Interviewer: The target is a PilZ domain-containing protein from Stutzerimonas, possibly just one domain of it: MSDERRQQQRLPIPVTLEVFDASSGERLGRVVDLSLGGFMLLSEQPQTEGAHRCRITRIPPSVGLEELILGTECLWSRAGADDRHHWSGFHFDDLDEAQHLHLQALLECFSHTP

The starting design is this 66-residue helical minibinder: SSEALLARIKKLKTLDEYMEAYLEAVELGSDEAQDLINERLHERFSGEELEKFFDRAWPEYLRRRQ

What is the site like?

Designer: The target's strands present Arg30, Val32, Asp33, Met40, Leu42, Arg78 and Trp87. Around them lie loop residues Gln9 to Pro14 and Gly80 to His85, and Phe110 to Pro114 near the chain's end. Every structure here is a model, and every outcome is a prediction from one, never a measurement.

Interviewer: We compare each step with the baseline, the best design so far. What about E51Y+A57R, in the binder's fourth helix?

Designer: The starting design has no reliable placement on the target, so neither old residue has a known partner. The pair is expected to reduce affinity. The placement stays uncertain, leaving no contacts to explain why.

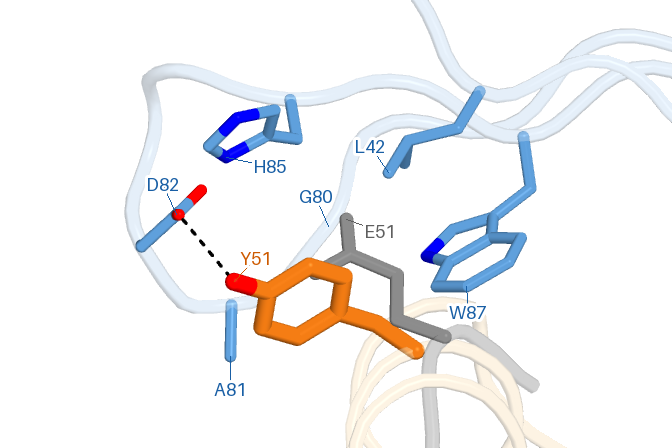
E51Y near target Leu42, His85 and Trp87, with the old binder overlaid on the new pose; close-ups show old side chains gray, new ones orange and target residues blue. Only one of the repeated predictions is pictured each time, with dashes for its possible hydrogen bonds; the discussion ignores those that don't recur across predictions.

Interviewer: And F45M+L50I, in the preceding loop and that same helix?

Designer: Both swap one hydrophobic residue for another, with no established contacts beforehand. The score is essentially unchanged. Met45 grazes target Ala81 and Ile50 grazes target Leu42, probably too lightly to matter.

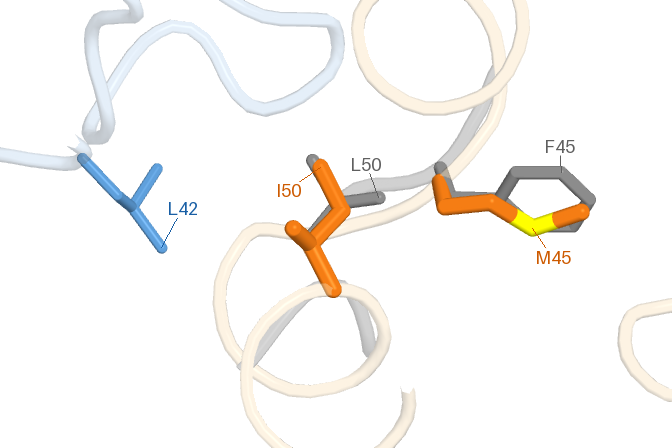
F45M+L50I, with target Leu42.

Interviewer: G47N adds a side chain where the fourth helix begins. What happens?

Designer: Gly47 has no known partner in this baseline. Asparagine is inferior by the score, and the complex remains unresolved. Glycine's flexibility may suit this turn, but that is a guess.

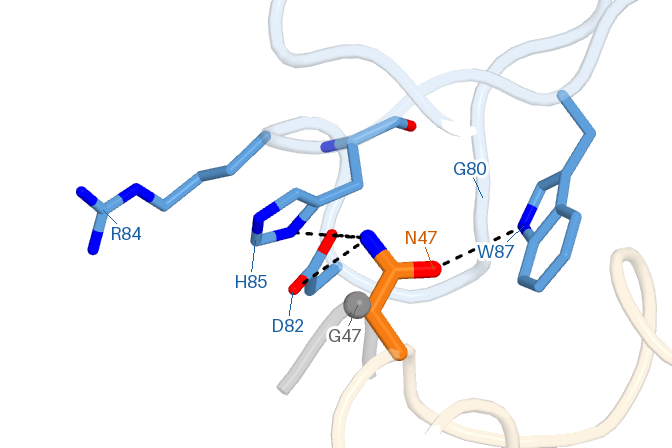
G47N near target Asp82, Arg84 and His85.

Interviewer: What about Y22L+N38V, in the second and third helices?

Designer: They remove polar groups whose partners are unknown. Affinity is expected to fall. No dependable pose emerges, so I can't blame either mutation.

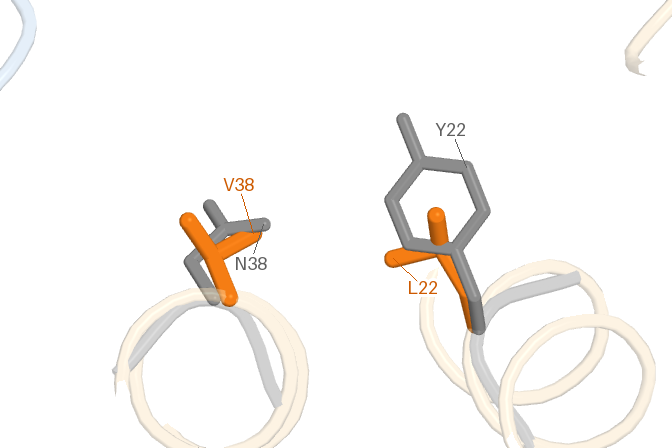
Y22L+N38V, with the old binder overlaid on the new pose and no target residue close enough to draw.

Interviewer: E39L+E43L replaces acids in the third helix with leucines. How does that fare?

Designer: Neither glutamate has an assigned contact. The variant is inferior by the score, and the added hydrophobic surface finds no convincing place on the target.

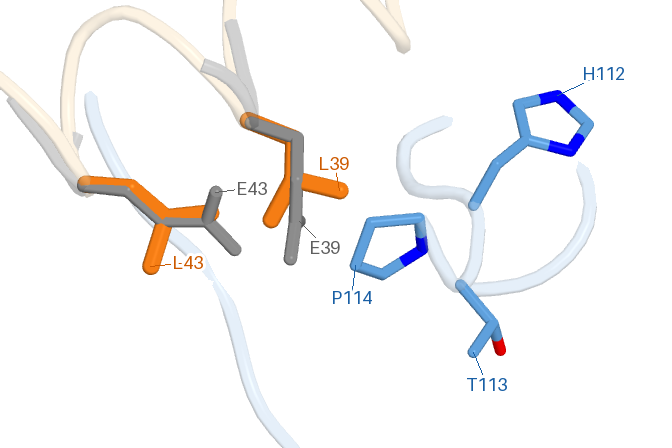
E39L+E43L near target His112, Thr113 and Pro114, with the old binder overlaid on the new pose.

Interviewer: And with a different companion, E39L+R65E?

Designer: Arg65, near the binder's end, also lacks a known partner. This pair is expected to reduce affinity too, again without a trustworthy pose. Both pairs lose Glu39, which is suggestive, but neither isolates it.

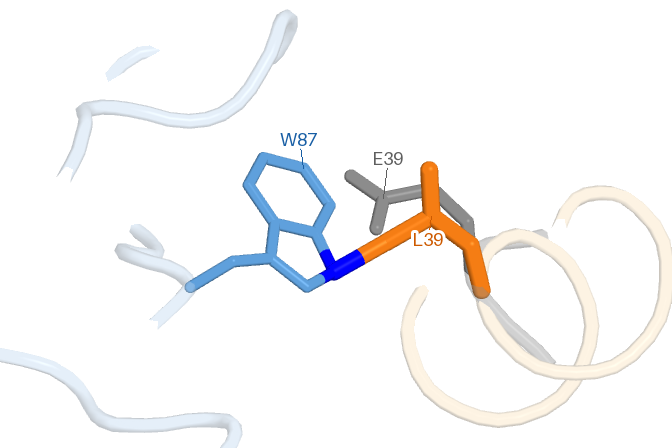
E39L near target Trp87, with the old binder overlaid on the new pose.

Interviewer: What does E51L do alone?

Designer: It removes a charge from the fourth helix, where contacts are still undefined. Predicted affinity holds level. With the binder still unsettled, that says little about what an interface would need here.

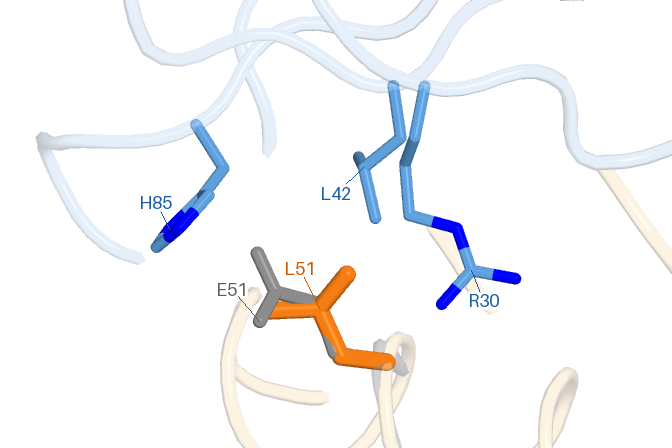
E51L near target Arg30, Leu42 and His85.

Interviewer: Then Q34W+F54A, adding a ring in the third helix and removing one from the fourth?

Designer: I can't assign contacts to either original residue. The result is inferior by the score, and the model is too uncertain to supply a reason.

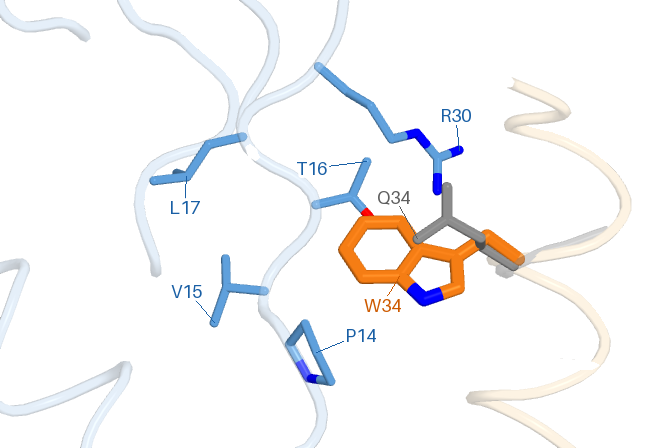
Q34W near target Pro14, Thr16 and Arg30, with the old binder overlaid on the new pose.

Interviewer: What about H42I+E48D?

Designer: His42 is in the third helix and Glu48 in the fourth, both without established partners. This step is expected to enhance affinity, and it becomes the baseline. The binder now has a defined pose. Its Ile42 rests against target Arg78 and Trp87 and makes a backbone-to-backbone hydrogen bond with target Ala81, while its Asp48 just brushes target His85. A hydrophobic side chain plausibly suits the tryptophan ring and arginine's aliphatic stem, though the two mutations share the credit.

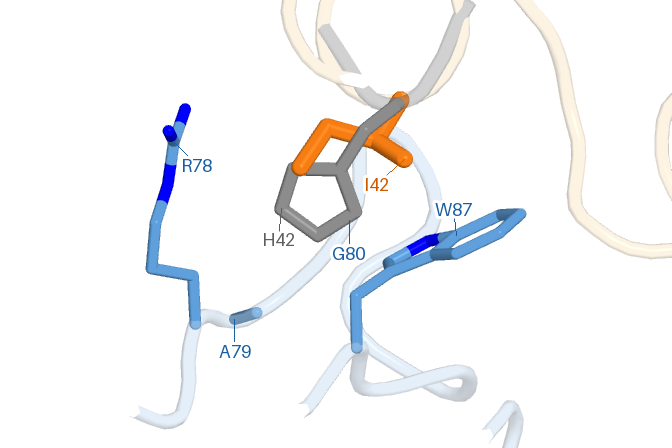
H42I with target Arg78, Ala79, Gly80 and Trp87.

Interviewer: W58F shrinks an aromatic residue in the fourth helix. Does that matter?

Designer: Trp58 lies against target Pro12, Ile13, Pro14, Phe110 and Thr113. The score hardly moves, so tryptophan stays. Phenylalanine loses target Phe110 but keeps the rest, suggesting that a smaller ring covers enough of this largely nonpolar patch.

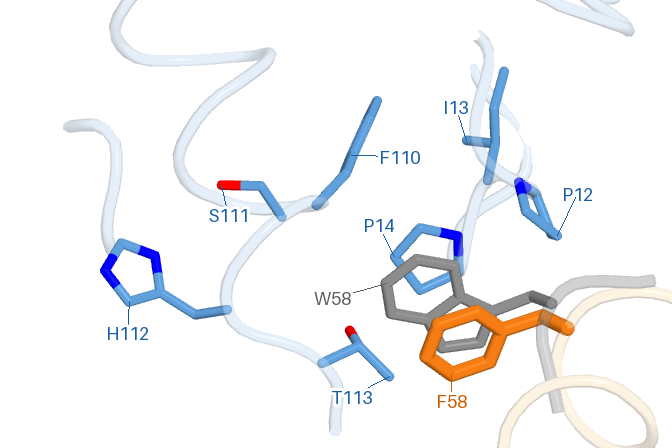
W58F with target Pro12, Ile13, Pro14, Phe110 and Thr113.

Interviewer: How about I42F+E51D?

Designer: Binder Ile42 has the contacts I just described, and Glu51 leans on target Leu42. No real change in affinity is expected. Phe42 keeps target Trp87 and the backbone bond but loses target Arg78, while Asp51 trades its packing for a salt bridge to target Arg30. Gains and losses may cancel.

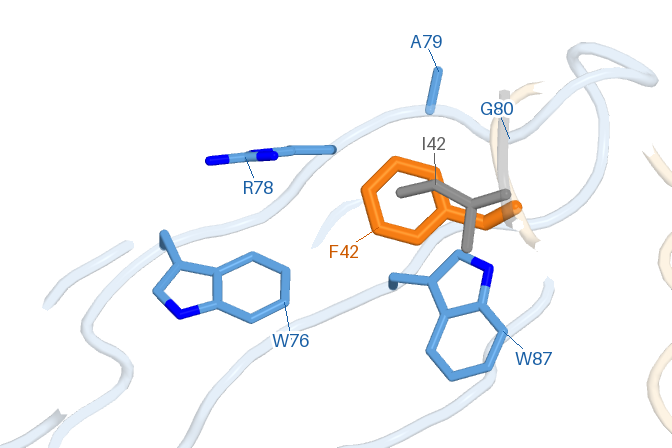
I42F with target Trp76, Arg78 and Trp87.

Interviewer: And E51N+L62Y, both in the fourth helix?

Designer: Glu51 starts against target Leu42, and Leu62 only skims target Thr113. By the score, it is a tie. Asn51 hydrogen-bonds to target Arg30, and Tyr62 settles against target Thr113 and Pro114. These contacts apparently offer no net advantage, and neither mutation is kept.

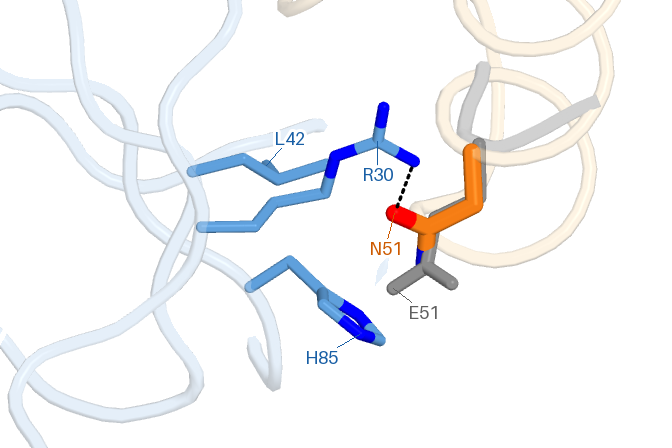
E51N with target Arg30, Leu42 and His85.

Interviewer: N38K puts a positive charge in the third helix. What follows?

Designer: Asn38 sits against target Met40. Lysine is superior by the score and joins the baseline. It forms a salt bridge with target Asp33 and reaches target Trp87, although it also approaches the like-charged target Arg10. Binder Tyr22, Val26 and Asp31 gain contact with target Pro12, Leu11 and Arg10 respectively, while binder Trp58 loses target Ile13. The salt bridge and broader loop coverage likely outweigh the repulsion.

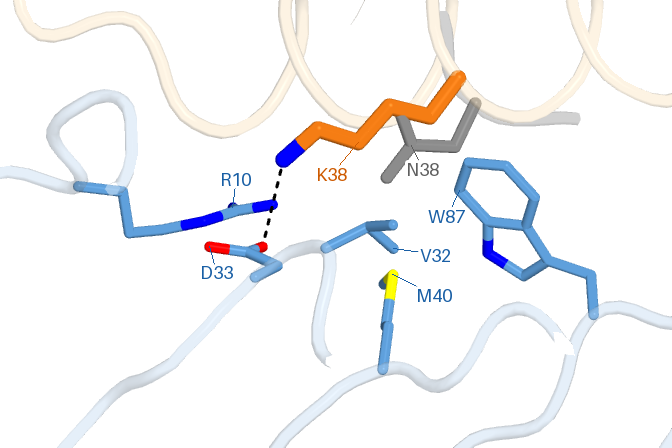
N38K with target Arg10, Asp33, Met40 and Trp87.

Interviewer: What about R44M+L50S?

Designer: Arg44, in the third helix, barely reaches target Ala81, and Leu50, in the fourth, contacts target Trp87. The pair is expected to enhance affinity greatly, and both are carried forward. Yet Met44 and Ser50 keep those same partners. Elsewhere, binder Leu41 gains target Trp87, and binder Lys38 moves from that ring to target Met40. Binder Val26 loses target Leu11, and binder Ile42 loses a contact with target Gly80. Perhaps the smaller serine lets the helices reseat around the tryptophan, but the contacts don't explain so large a gain, and neither mutation is tested alone.

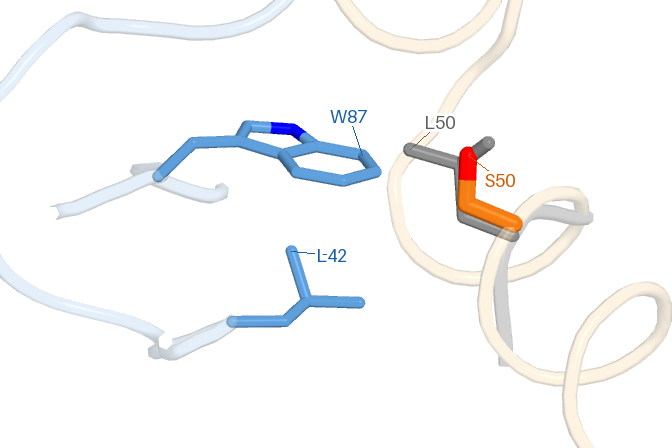
L50S with target Leu42 and Trp87.

Interviewer: G47A adds just a methyl group. What does it do?

Designer: The backbone of Gly47 now hydrogen-bonds to target Asp82. Alanine is expected to reduce affinity. It keeps that bond and adds a hydrogen bond and packing with target His85, but binder Asp48 loses its salt bridge to target Arg84. A side chain here may disturb the fit against this loop, which would be consistent with the earlier asparagine result.

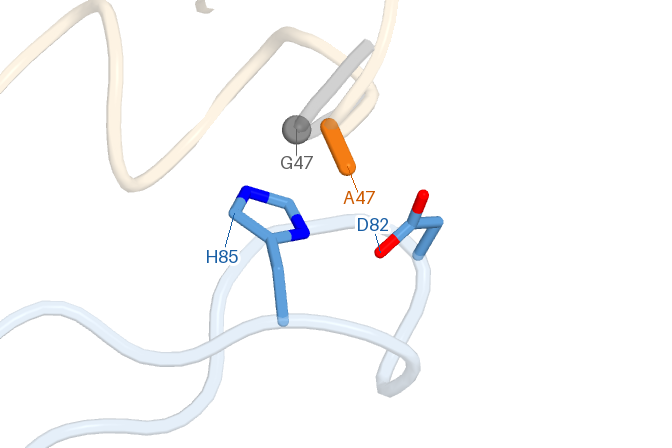
G47A with target Asp82 and His85.

Interviewer: And the conservative pair E39Q+D55E?

Designer: Binder Glu39 forms a salt bridge with target Arg78, and binder Asp55 forms one with target Arg30. The variant is far inferior by the score. Glu55 keeps its bridge, but neutral Gln39 scarcely meets its arginine. Binder Ala57 and Tyr61 pick up target Pro12 and Leu11, without making up the loss. I suspect the missing charge, though the longer acid at 55 could also shift the helix.

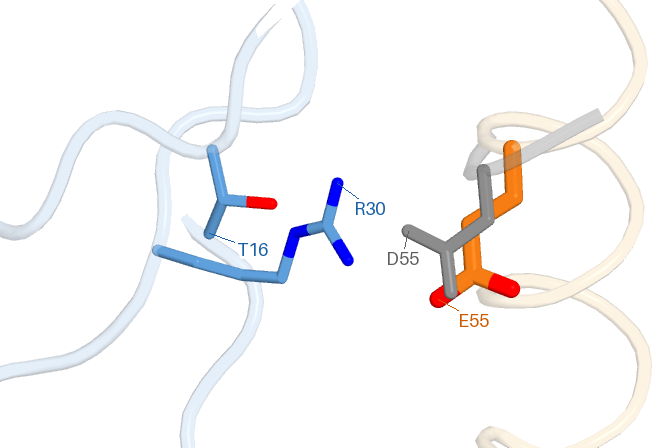
D55E with target Thr16 and Arg30.

Interviewer: What happens with E51L+A57P?

Designer: In this baseline, Glu51 packs against target Arg30 and Leu42 and forms a salt bridge with that arginine. Ala57 lightly touches target Pro12. A large drop in affinity is expected, and the binder no longer has a reliable pose. Proline probably disrupts the fourth helix, and leucine cannot make the salt bridge. E51L alone was neutral, but that was before there was a defined interface.

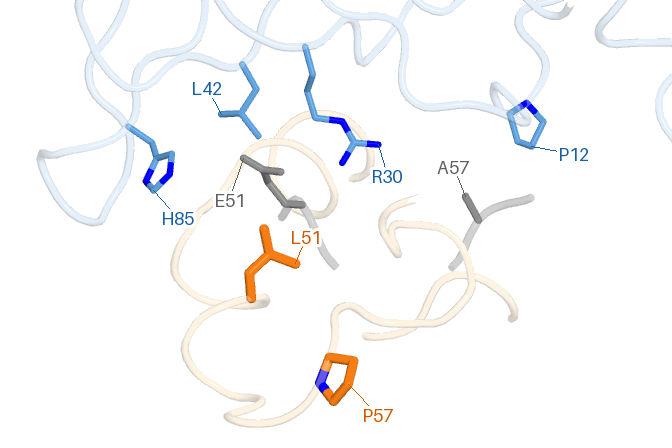
E51L+A57P with target Pro12, Arg30, Leu42 and His85, the variant overlaid on the earlier design's pose.

Interviewer: And S46T+E51R?

Designer: Ser46, in the binder's loop, rests on target Asp82, while Glu51 holds target Arg30 and Leu42. By the score, this is much inferior. Thr46 keeps its contact, but Arg51 gives up both partners for a hydrogen bond to target His85, and binder Asp48 loses its bridge to target Arg84. Reversing the charge beside a target arginine is the likelier cause, though threonine may contribute.

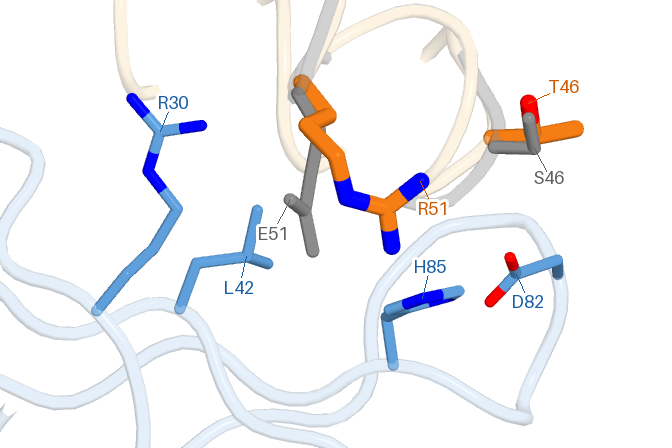
S46T+E51R with target Arg30, Leu42, Asp82 and His85.

Interviewer: What about I42L?

Designer: Binder Ile42 still lies against target Arg78 and Trp87, with its backbone bonded to target Ala81. Expected affinity is about the same, so isoleucine stays. Leucine preserves all of that and adds target Gly80. Together with the phenylalanine variant, this suggests that the exact hydrophobic shape matters little.

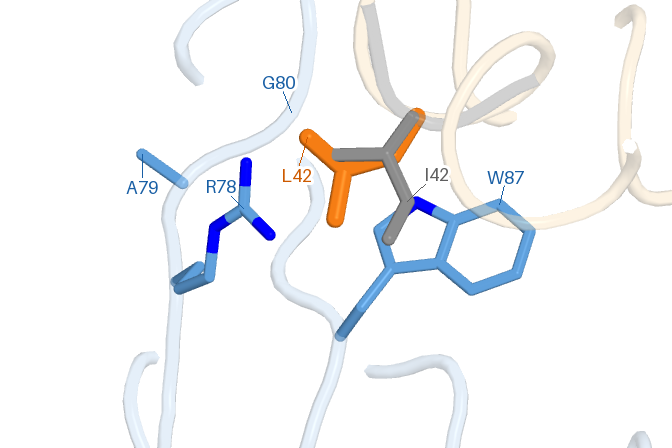
I42L with target Arg78, Ala79, Gly80 and Trp87.

Interviewer: Which design is best overall?

Designer: The one carrying N38K+H42I+R44M+E48D+L50S. It is far superior to the start by the score, and its predicted interface is confident. Its sequence is: SSEALLARIKKLKTLDEYMEAYLEAVELGSDEAQDLIKERLIEMFSGDESEKFFDRAWPEYLRRRQ

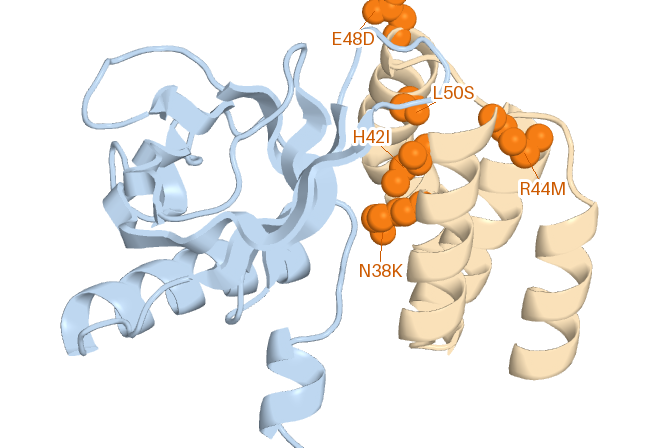
The final complex, with the target pale blue, the binder pale orange and side chains that differ from the start as orange spheres.

Interviewer: So what does this target want from a binder?

Designer: The predictions favor nonpolar packing bordered by matched charges. Target Trp87 is surrounded by binder Leu41, Ile42, Ser50 and Phe54. Position 42 accepts several hydrophobic side chains, and the small serine at 50 is favored in combination with Met44. The target's Pro12 to Pro14 stretch takes an aromatic ring at binder position 58, with binder Tyr22, Val26 and Tyr61 also covering target Pro12.

The target's arginines are met by acids in the model: binder Asp31 and Asp35 pair with target Arg10, Glu39 with target Arg78, Asp48 with target Arg84, and Glu51 and Asp55 with target Arg30. Target Asp33 takes the opposite charge, a lysine at binder position 38.

The predictions also favor keeping glycine at binder position 47. They argue against neutralizing Glu39, placing a positive charge at 51 or putting proline in the fourth helix, although each of those warnings comes from paired mutations.